The binder covers a mixed surface on a WLM domain-containing protein from Heyndrickxia: strands bearing lysines, a glycine-rich loop with a phenylalanine and an arginine, and helices that offer histidines and nonpolar side chains. The starting design is a 68-residue minibinder made of two helices joined by a loop. All structures and binding effects described here are inferred by computation, not measured.

Target sequence: MDKGDRGILQIREMATELLKNAGCTAHLKIKKQFPGGRLVGGKYHPHTDTITLYIETIRRQCELLFGSCEWFLPYATIVLAHEIGHAMDENLPLLSAAFEESGHLPEKQALALTIEQNAWDFAGQLIPVHLEPLFQKIMDESLSAYRQPVMAGAY

Starting binder: MTLEEKREIVSDLIDDDIEELVDKEFKKMGKDPTDLIFDNDEVEISLLLSKFYDKVVERYKDLVAAVE

Backbone model:
């Protein structure tokens, strides 16, 4: 088994256990990256109840945040836990509809923060206790982008 | 090829097309990719994925029917 196959196998084994522990029946896809060079580590697709992990993006995010890929599997675990949080969030449809209908950028940012905070709150219940320091760092970094003011009239 | 394998191929084709449409839409909005780890358009991406779903499923409707 070459290095690429072993890494994907480890991700699938981890994902199977985490989905089971969460009681989450979402489908899992593993892809290399989101198009356009966008740093999307994971996504929940409500229309198909599917979680996608973008493993090359996860590797790059791990390098950017921690200076190496040594935490790749723990990082992927935390990304997946966050996406499971979206899949298990019963309020996501209502919050998403409110976000889509809002024409007010500060309101949209507050809704996006609520959506992301809900997912991180659920993810915190799923991750192994030994990953708590990594979890806190990744969550804080993720949420900090949503807490910054948006520029009015940008696009 | 099993029916499950065919379904996954069709699902992947649909997903890839939706993601390309989302990237194209972000380019129209002037949202270029950045090196920021958490350039957090995650909610907007999720909504655009849902928005483009019906259009892309219609494009592949014959393949979808064949694997149902």
């Amino acid at each position: 088994m070459d290095k690429g196959d072993r890494g994907i196998l480890q991700i699938r084994e981890m994902a199977t256990e985490l989905l089971k522990n969460a009681g989450c029946t979402a489908h899992l896809k593993i892809k290399k990256q989101f198009p356009g060079g966008r740093l999307v580590g994971g996504k929940y697709h409500p229309h198909t109840d599917t979680i996608t992990l973008y493993i090359e993006t996860i590797r790059r995010q791990c390098e950017l945040l921690f200076g190496s890929c040594e935490w790749f599997l723990p990082y992927a675990t935390i990304v997946l836990a966050h996406e499971i949080g979206h899949a298990m969030d019963e309020n996501l449809p209502l919050l998403s509809a409110a976000f889509e209908e809002s024409g007010h950028l500060p309101e949209k940012q507050a809704l996006a923060l609520t959506i992301e905070q809900n997912a991180w709150d659920f993810a915190g219940q799923l991750i192994p206790v030994h990953l708590e320091p990594l979890f806190q760092k990744i969550m804080d970094e993720s949420l900090s982008a949503y807490r910054q003011p948006v520029m009015a009239g940008a696009y | 090829m099993t029916l499950e394998e065919k379904r996954e191929i069709v699902s992947d084709l649909i997903d890839d097309d939706i993601e390309e449409l989302v990237d194209k839409e972000f380019k129209k909005m002037g949202k270029d990719p950045t090196d920021l780890i958490f350039d957090n358009d995650e909610v907007e991406i999720s909504l655009l994925l849902s928005k483009f779903y019906d259009k892309v499923v219609e494009r592949y409707k014959d393949l979808v029917a064949a694997v149902e």

Each candidate makes one or more replacements in the incumbent, the best binder so far, and is compared with it.

The first candidate, Y53A in the second helix, comes out behind in the prediction. The binder's Tyr53 rests against target His47 and Thr48, whereas alanine reaches only His47. The ring probably supplies coverage that a methyl group cannot, and a new hydrogen bond from binder Ser46 to target Lys43 does not appear to compensate. Tyr53 stays.

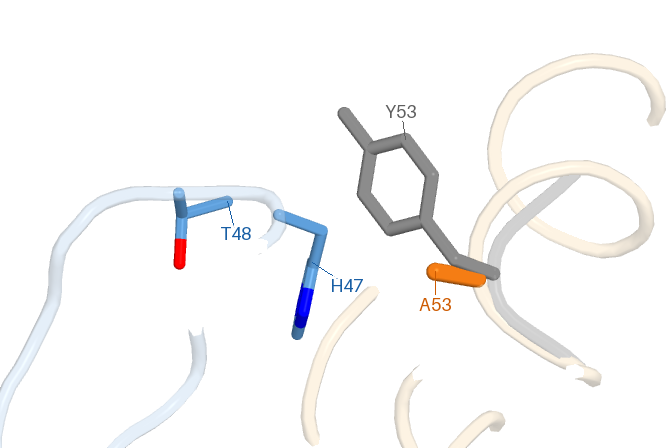
Y53A beside target His47 and Thr48, with the old side chain gray, the new one orange and target residues blue. Each close-up shows one of several predicted models, with close polar atoms joined by dashes; only those that persist from model to model count as bonds in the text.

F38N, in the connecting loop, is predicted to be tolerated, with no gain. The binder's Phe38 lies against target Ile138, Glu141 and Ser142, while asparagine only grazes target Tyr146. Binder Ile37 also loses contacts as nearby Asp39 settles against that tyrosine. The contacts do not explain why so much lost packing costs so little. The incumbent stands.

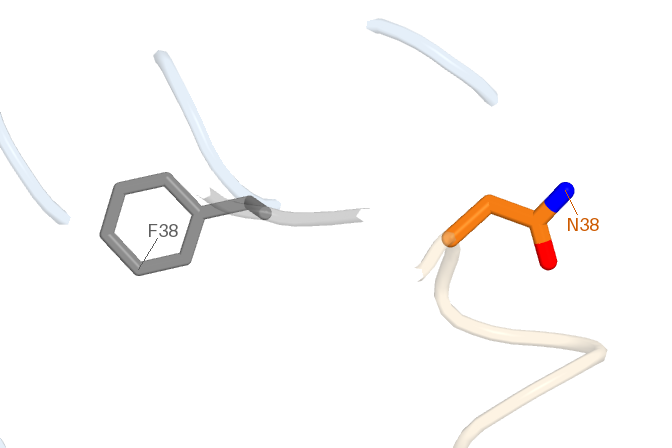
F38N, with the old binder superimposed on the new pose.

In the second helix, L47H scores level with the incumbent. Histidine meets the same target residues as leucine, Phe99 and Glu100, which suggests that either side chain can cover this partly polar patch. Leucine is retained.

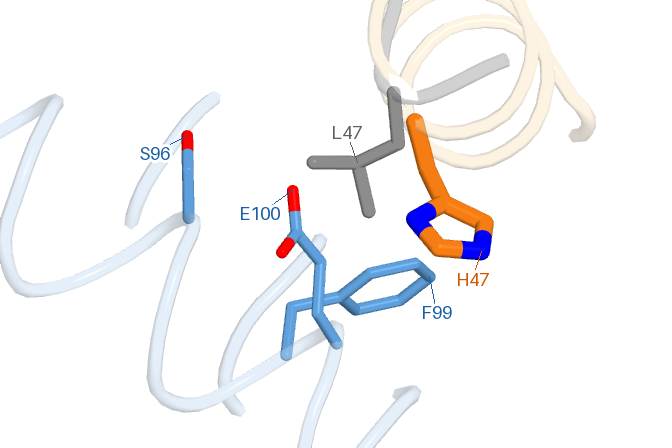
L47H near target Ser96, Phe99 and Glu100.

A turn earlier in that helix, E44L is predicted to boost binding. Glutamate only brushes target Phe99, and leucine only brushes target Ala154. Elsewhere, binder Met29 and Lys31 gain contacts with the target's terminal Tyr155 and Ala154, respectively, while binder Glu42 and Ile45 lose some packing. The benefit may be indirect, with removal of a charge letting the target's tail settle closer. This candidate becomes the incumbent.

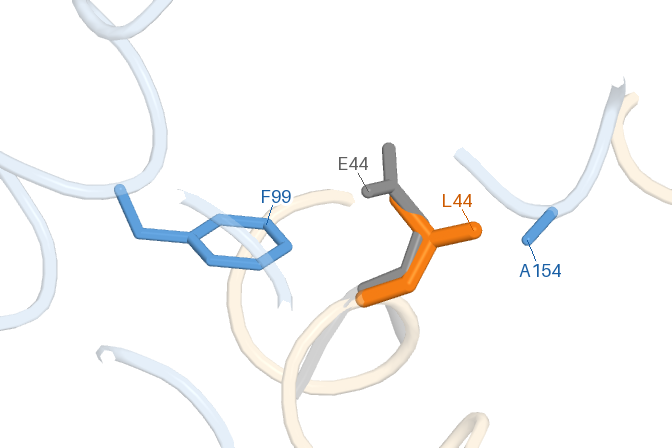
E44L with target Phe99 and Ala154.

E19D, in the first helix, comes out ahead in the prediction. Both acids form salt bridges with target Lys31 and Lys43, hydrogen-bond to its Tyr54 and lean on its Phe34 and Pro35. Aspartate, shorter by a methylene, gives up the packing against Lys43 and Tyr54. It may make the same polar interactions with less flexibility to lose on binding. Asp19 is carried forward with Leu44.

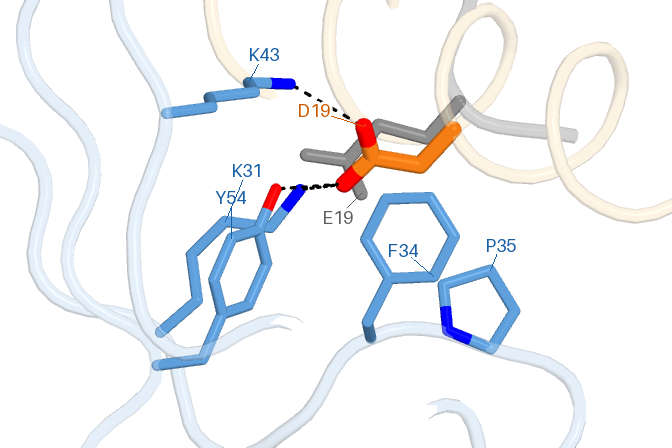
E19D among target Lys31, Phe34, Pro35, Lys43 and Tyr54.

Together, D16G, D19R, D32Q and L44F are predicted to be severely damaging. No reliable bound arrangement emerges, so only the old contacts offer clues. Binder Asp16 and Asp19 both pair with target Lys31, while binder Asp32 and Leu44 hardly reach the target. Removing those pairings and bringing arginine toward lysines is a plausible cause, though no replacement is isolated. None is kept.

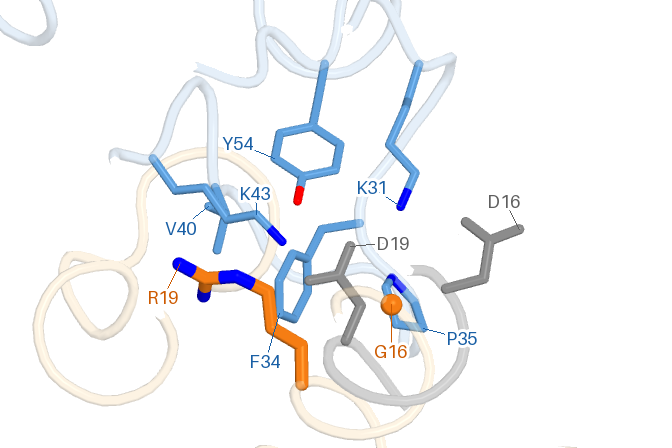
D19R and D16G placed on the incumbent's pose, near target Lys31, Phe34, Lys43 and Tyr54.

The first-helix replacement D23I scores below the incumbent. Binder Asp23 touches target Pro35 and forms a salt bridge with Arg38 in the same loop. Isoleucine spreads over that loop's Phe34, Pro35, Gly36 and Arg38 but cannot pair with the charge. Although binder Asp39 picks up a bridge to the arginine, broader packing seems a poor exchange for an acid here. Asp23 remains.

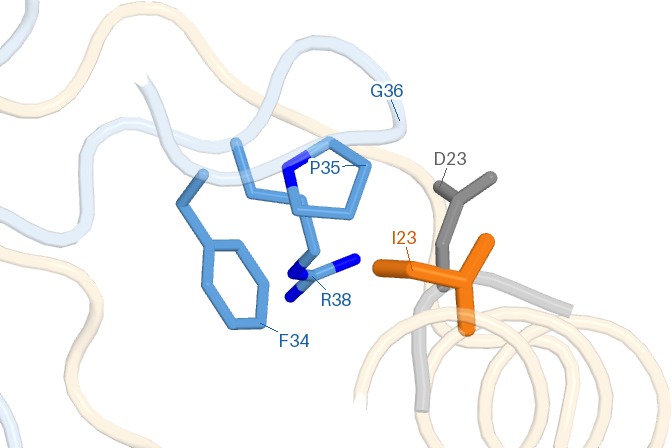
D23I against target Phe34, Pro35, Gly36 and Arg38.

At the same position, D23E makes little difference to the prediction. Glutamate preserves the salt bridge to target Arg38 and adds packing against that residue and Gly36. Read alongside the isoleucine result, this suggests that charge matters more here than extra contact. The incumbent is unchanged.

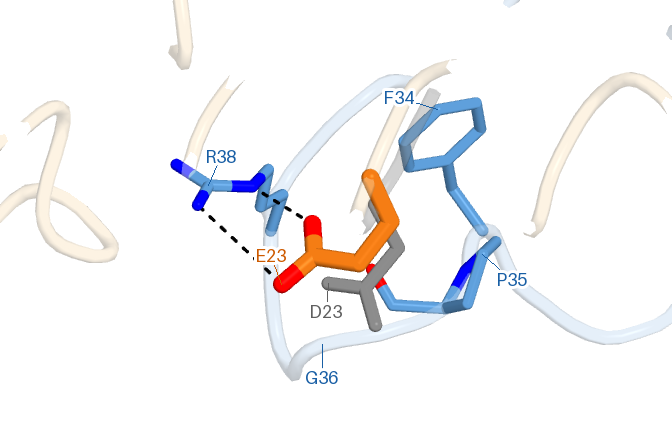
D23E against target Phe34, Pro35, Gly36 and Arg38.

A candidate combining I18M, D19M, D32E and L49P falls far behind in the prediction and is discarded. Its placement on the target is uncertain. Binder Ile18 and Asp32 are peripheral, but methionine cannot reproduce the salt bridges of Asp19. Proline may also distort the second helix where Leu49 meets target Lys43 and His45. These effects cannot be separated.

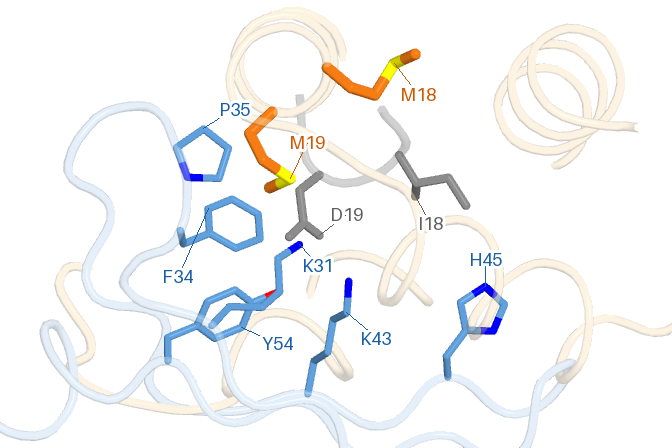
D19M and I18M placed on the incumbent's pose, near target Lys31, Lys43, His45 and Tyr54.

S50N, in the second helix, is predicted to be neutral. Serine hydrogen-bonds to target His47, while asparagine bonds to that residue's backbone and to target His45. Added hydrogen bonds often bring little because they replace bonds to water, which may be the case here. Ser50 stays.

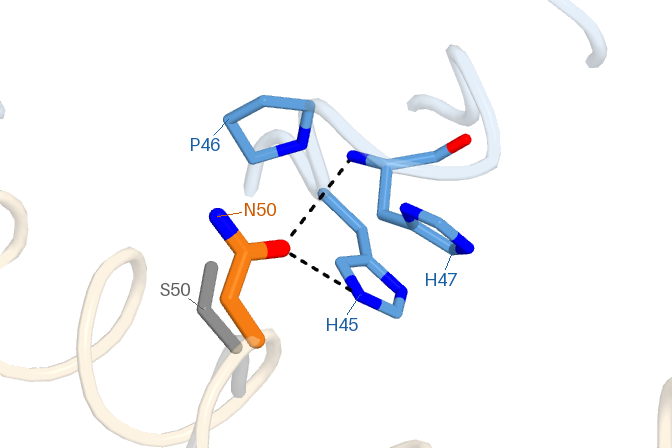
S50N beside target His45, Pro46 and His47.

With D15L, D16A, V22S and N40L, the next candidate scores far below the incumbent and cannot be placed reliably. In the binder's first helix, Asp15 and Asp16 pair with target Lys31, Asp15 also pairs with target Lys43, and Val22 covers target Phe34. In its loop, Asn40 contacts target Ala145 and Tyr146. Lost charge and lost packing could both contribute, and the set is dropped.

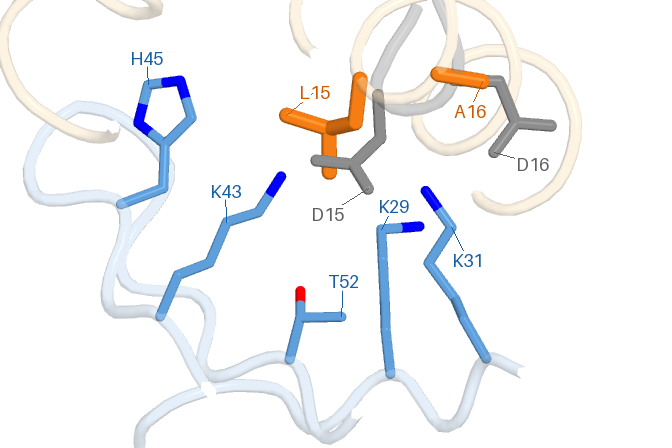
D15L and D16A placed on the incumbent's pose, near target Lys29, Lys31 and Lys43.

The combination of K31R, P33A, S46I and L49Q is predicted to be advantageous. In the binder's loop, Arg31 and Ala33 preserve their predecessors' contacts with target Arg38, and Arg31 still bonds to the backbone of target Ala154. In the second helix, Ser46 scarcely reaches target Tyr44 and Pro46, whereas isoleucine nestles against Pro46 and His86. Binder Gln49 keeps leucine's packing against target Lys43 and His45 and adds hydrogen bonds to Lys43 and the Tyr44 backbone. The helix changes offer a plausible explanation, but credit belongs to the set, and all four enter the incumbent.

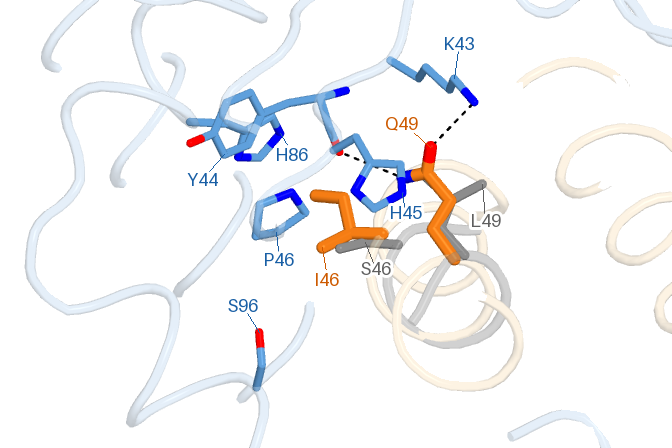
L49Q and S46I among target Lys43, Tyr44, His45, Pro46 and His86.

Tried on this new background, D23E again scores about even. Glutamate keeps the salt bridge to target Arg38 and reaches target Gly36, but a backbone hydrogen bond with the arginine disappears. Either acid appears to serve, and Asp23 is retained.

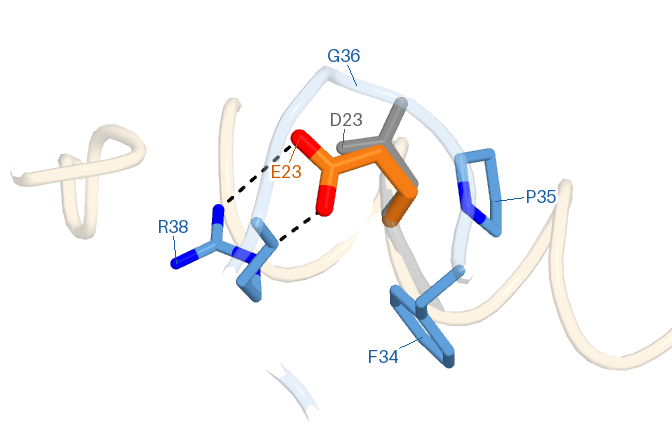
D23E next to target Phe34, Pro35, Gly36 and Arg38.

D19F, D35M, F38A and L44I are jointly predicted to diminish binding sharply, leaving no trustworthy model of the complex. Phenylalanine cannot pair with target Lys31 and Lys43 as binder Asp19 does, and alanine removes the ring lying against target Leu65 and Ile138. Binder Asp35 is marginal, while Leu44 now rests on target Phe99 and Tyr155. The lost acid is a likely contributor, though it is not tested alone. The incumbent holds.

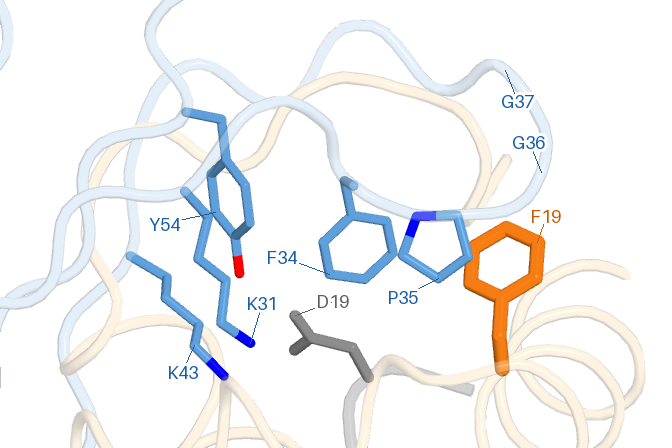
D19F placed on the incumbent's pose, near target Lys31, Phe34, Lys43 and Tyr54.

A candidate carrying F26E, I46G, L47M and S50Q comes out far behind in the prediction, with no dependable bound position. All four sites touch the target in the incumbent: binder Phe26 meets target Arg38, and binder Ile46, Leu47 and Ser50 meet target Pro46, Phe99 and His47, respectively. Glycine removes a side chain and may loosen the helix, but the cause remains unresolved. None is adopted.

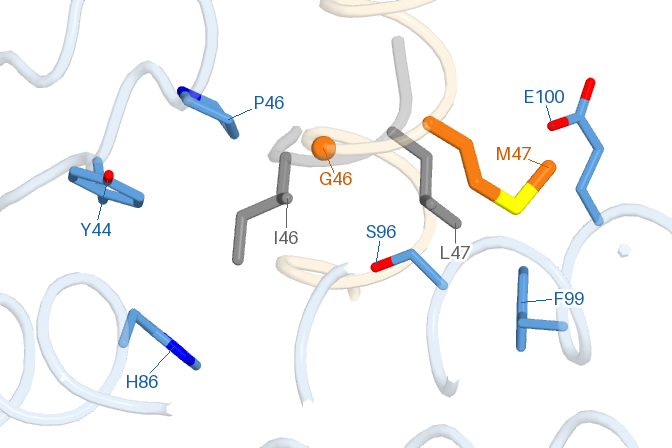
L47M and I46G near target Pro46, His86, Phe99 and Glu100.

F26L, K28R, L63E and E68Q together are predicted to be tolerated, without displacing the incumbent. Leucine lies against target Arg38 as phenylalanine does, so an aromatic ring seems unnecessary there. The other three positions make no consistent contact with the target before or after.

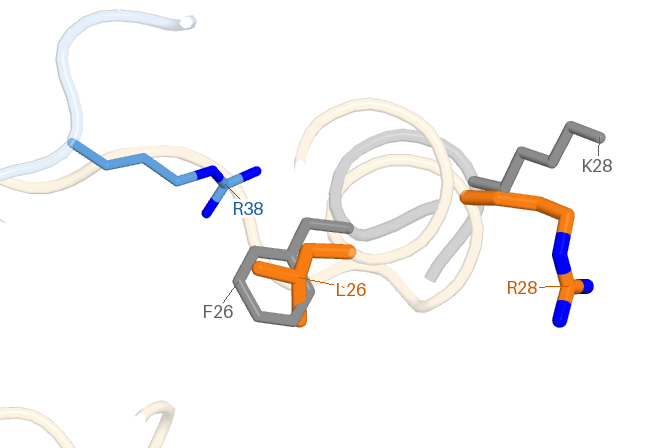
F26L and K28R with target Arg38.

The best design overall carries E19D, K31R, P33A, E44L, S46I and L49Q. It scores far above the starting binder, and its interface is predicted with confidence.

Final binder: MTLEEKREIVSDLIDDDIDELVDKEFKKMGRDATDLIFDNDEVLIILLQSKFYDKVVERYKDLVAAVE

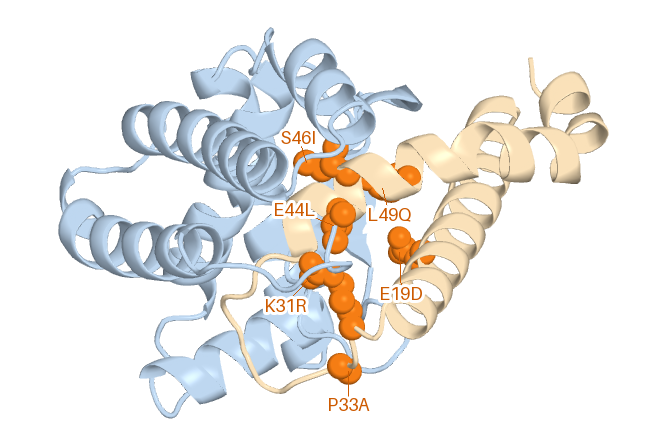
The final complex, with the target pale blue, the binder pale orange and the side chains that differ from the start as orange spheres.

Against this target, the predictions favor an acidic face on the binder's first helix. Binder Asp12, Asp15, Asp16 and Asp19 meet the target's Lys29, Lys31 and Lys43, with aspartate preferred over glutamate at position 19. Position 23 accepts either acid opposite target Arg38, and position 26 appears to accept phenylalanine or leucine.

On the second helix, they favor leucine over glutamate at 44, near target Phe99 and Tyr155, and tyrosine over alanine at 53, against target His47 and Thr48. Nonpolar Ile46 and hydrogen-bonding Gln49 are supported as part of a group. Binder positions 38, 47 and 50 each tolerate a polar alternative without gain.

The predictions argue against exchanging the acid at 23 for nonpolar bulk or trimming away the ring at 53. They also disfavor stripping the acids that face the target's lysines and putting proline or glycine into the second helix, although those warnings rest only on combined replacements.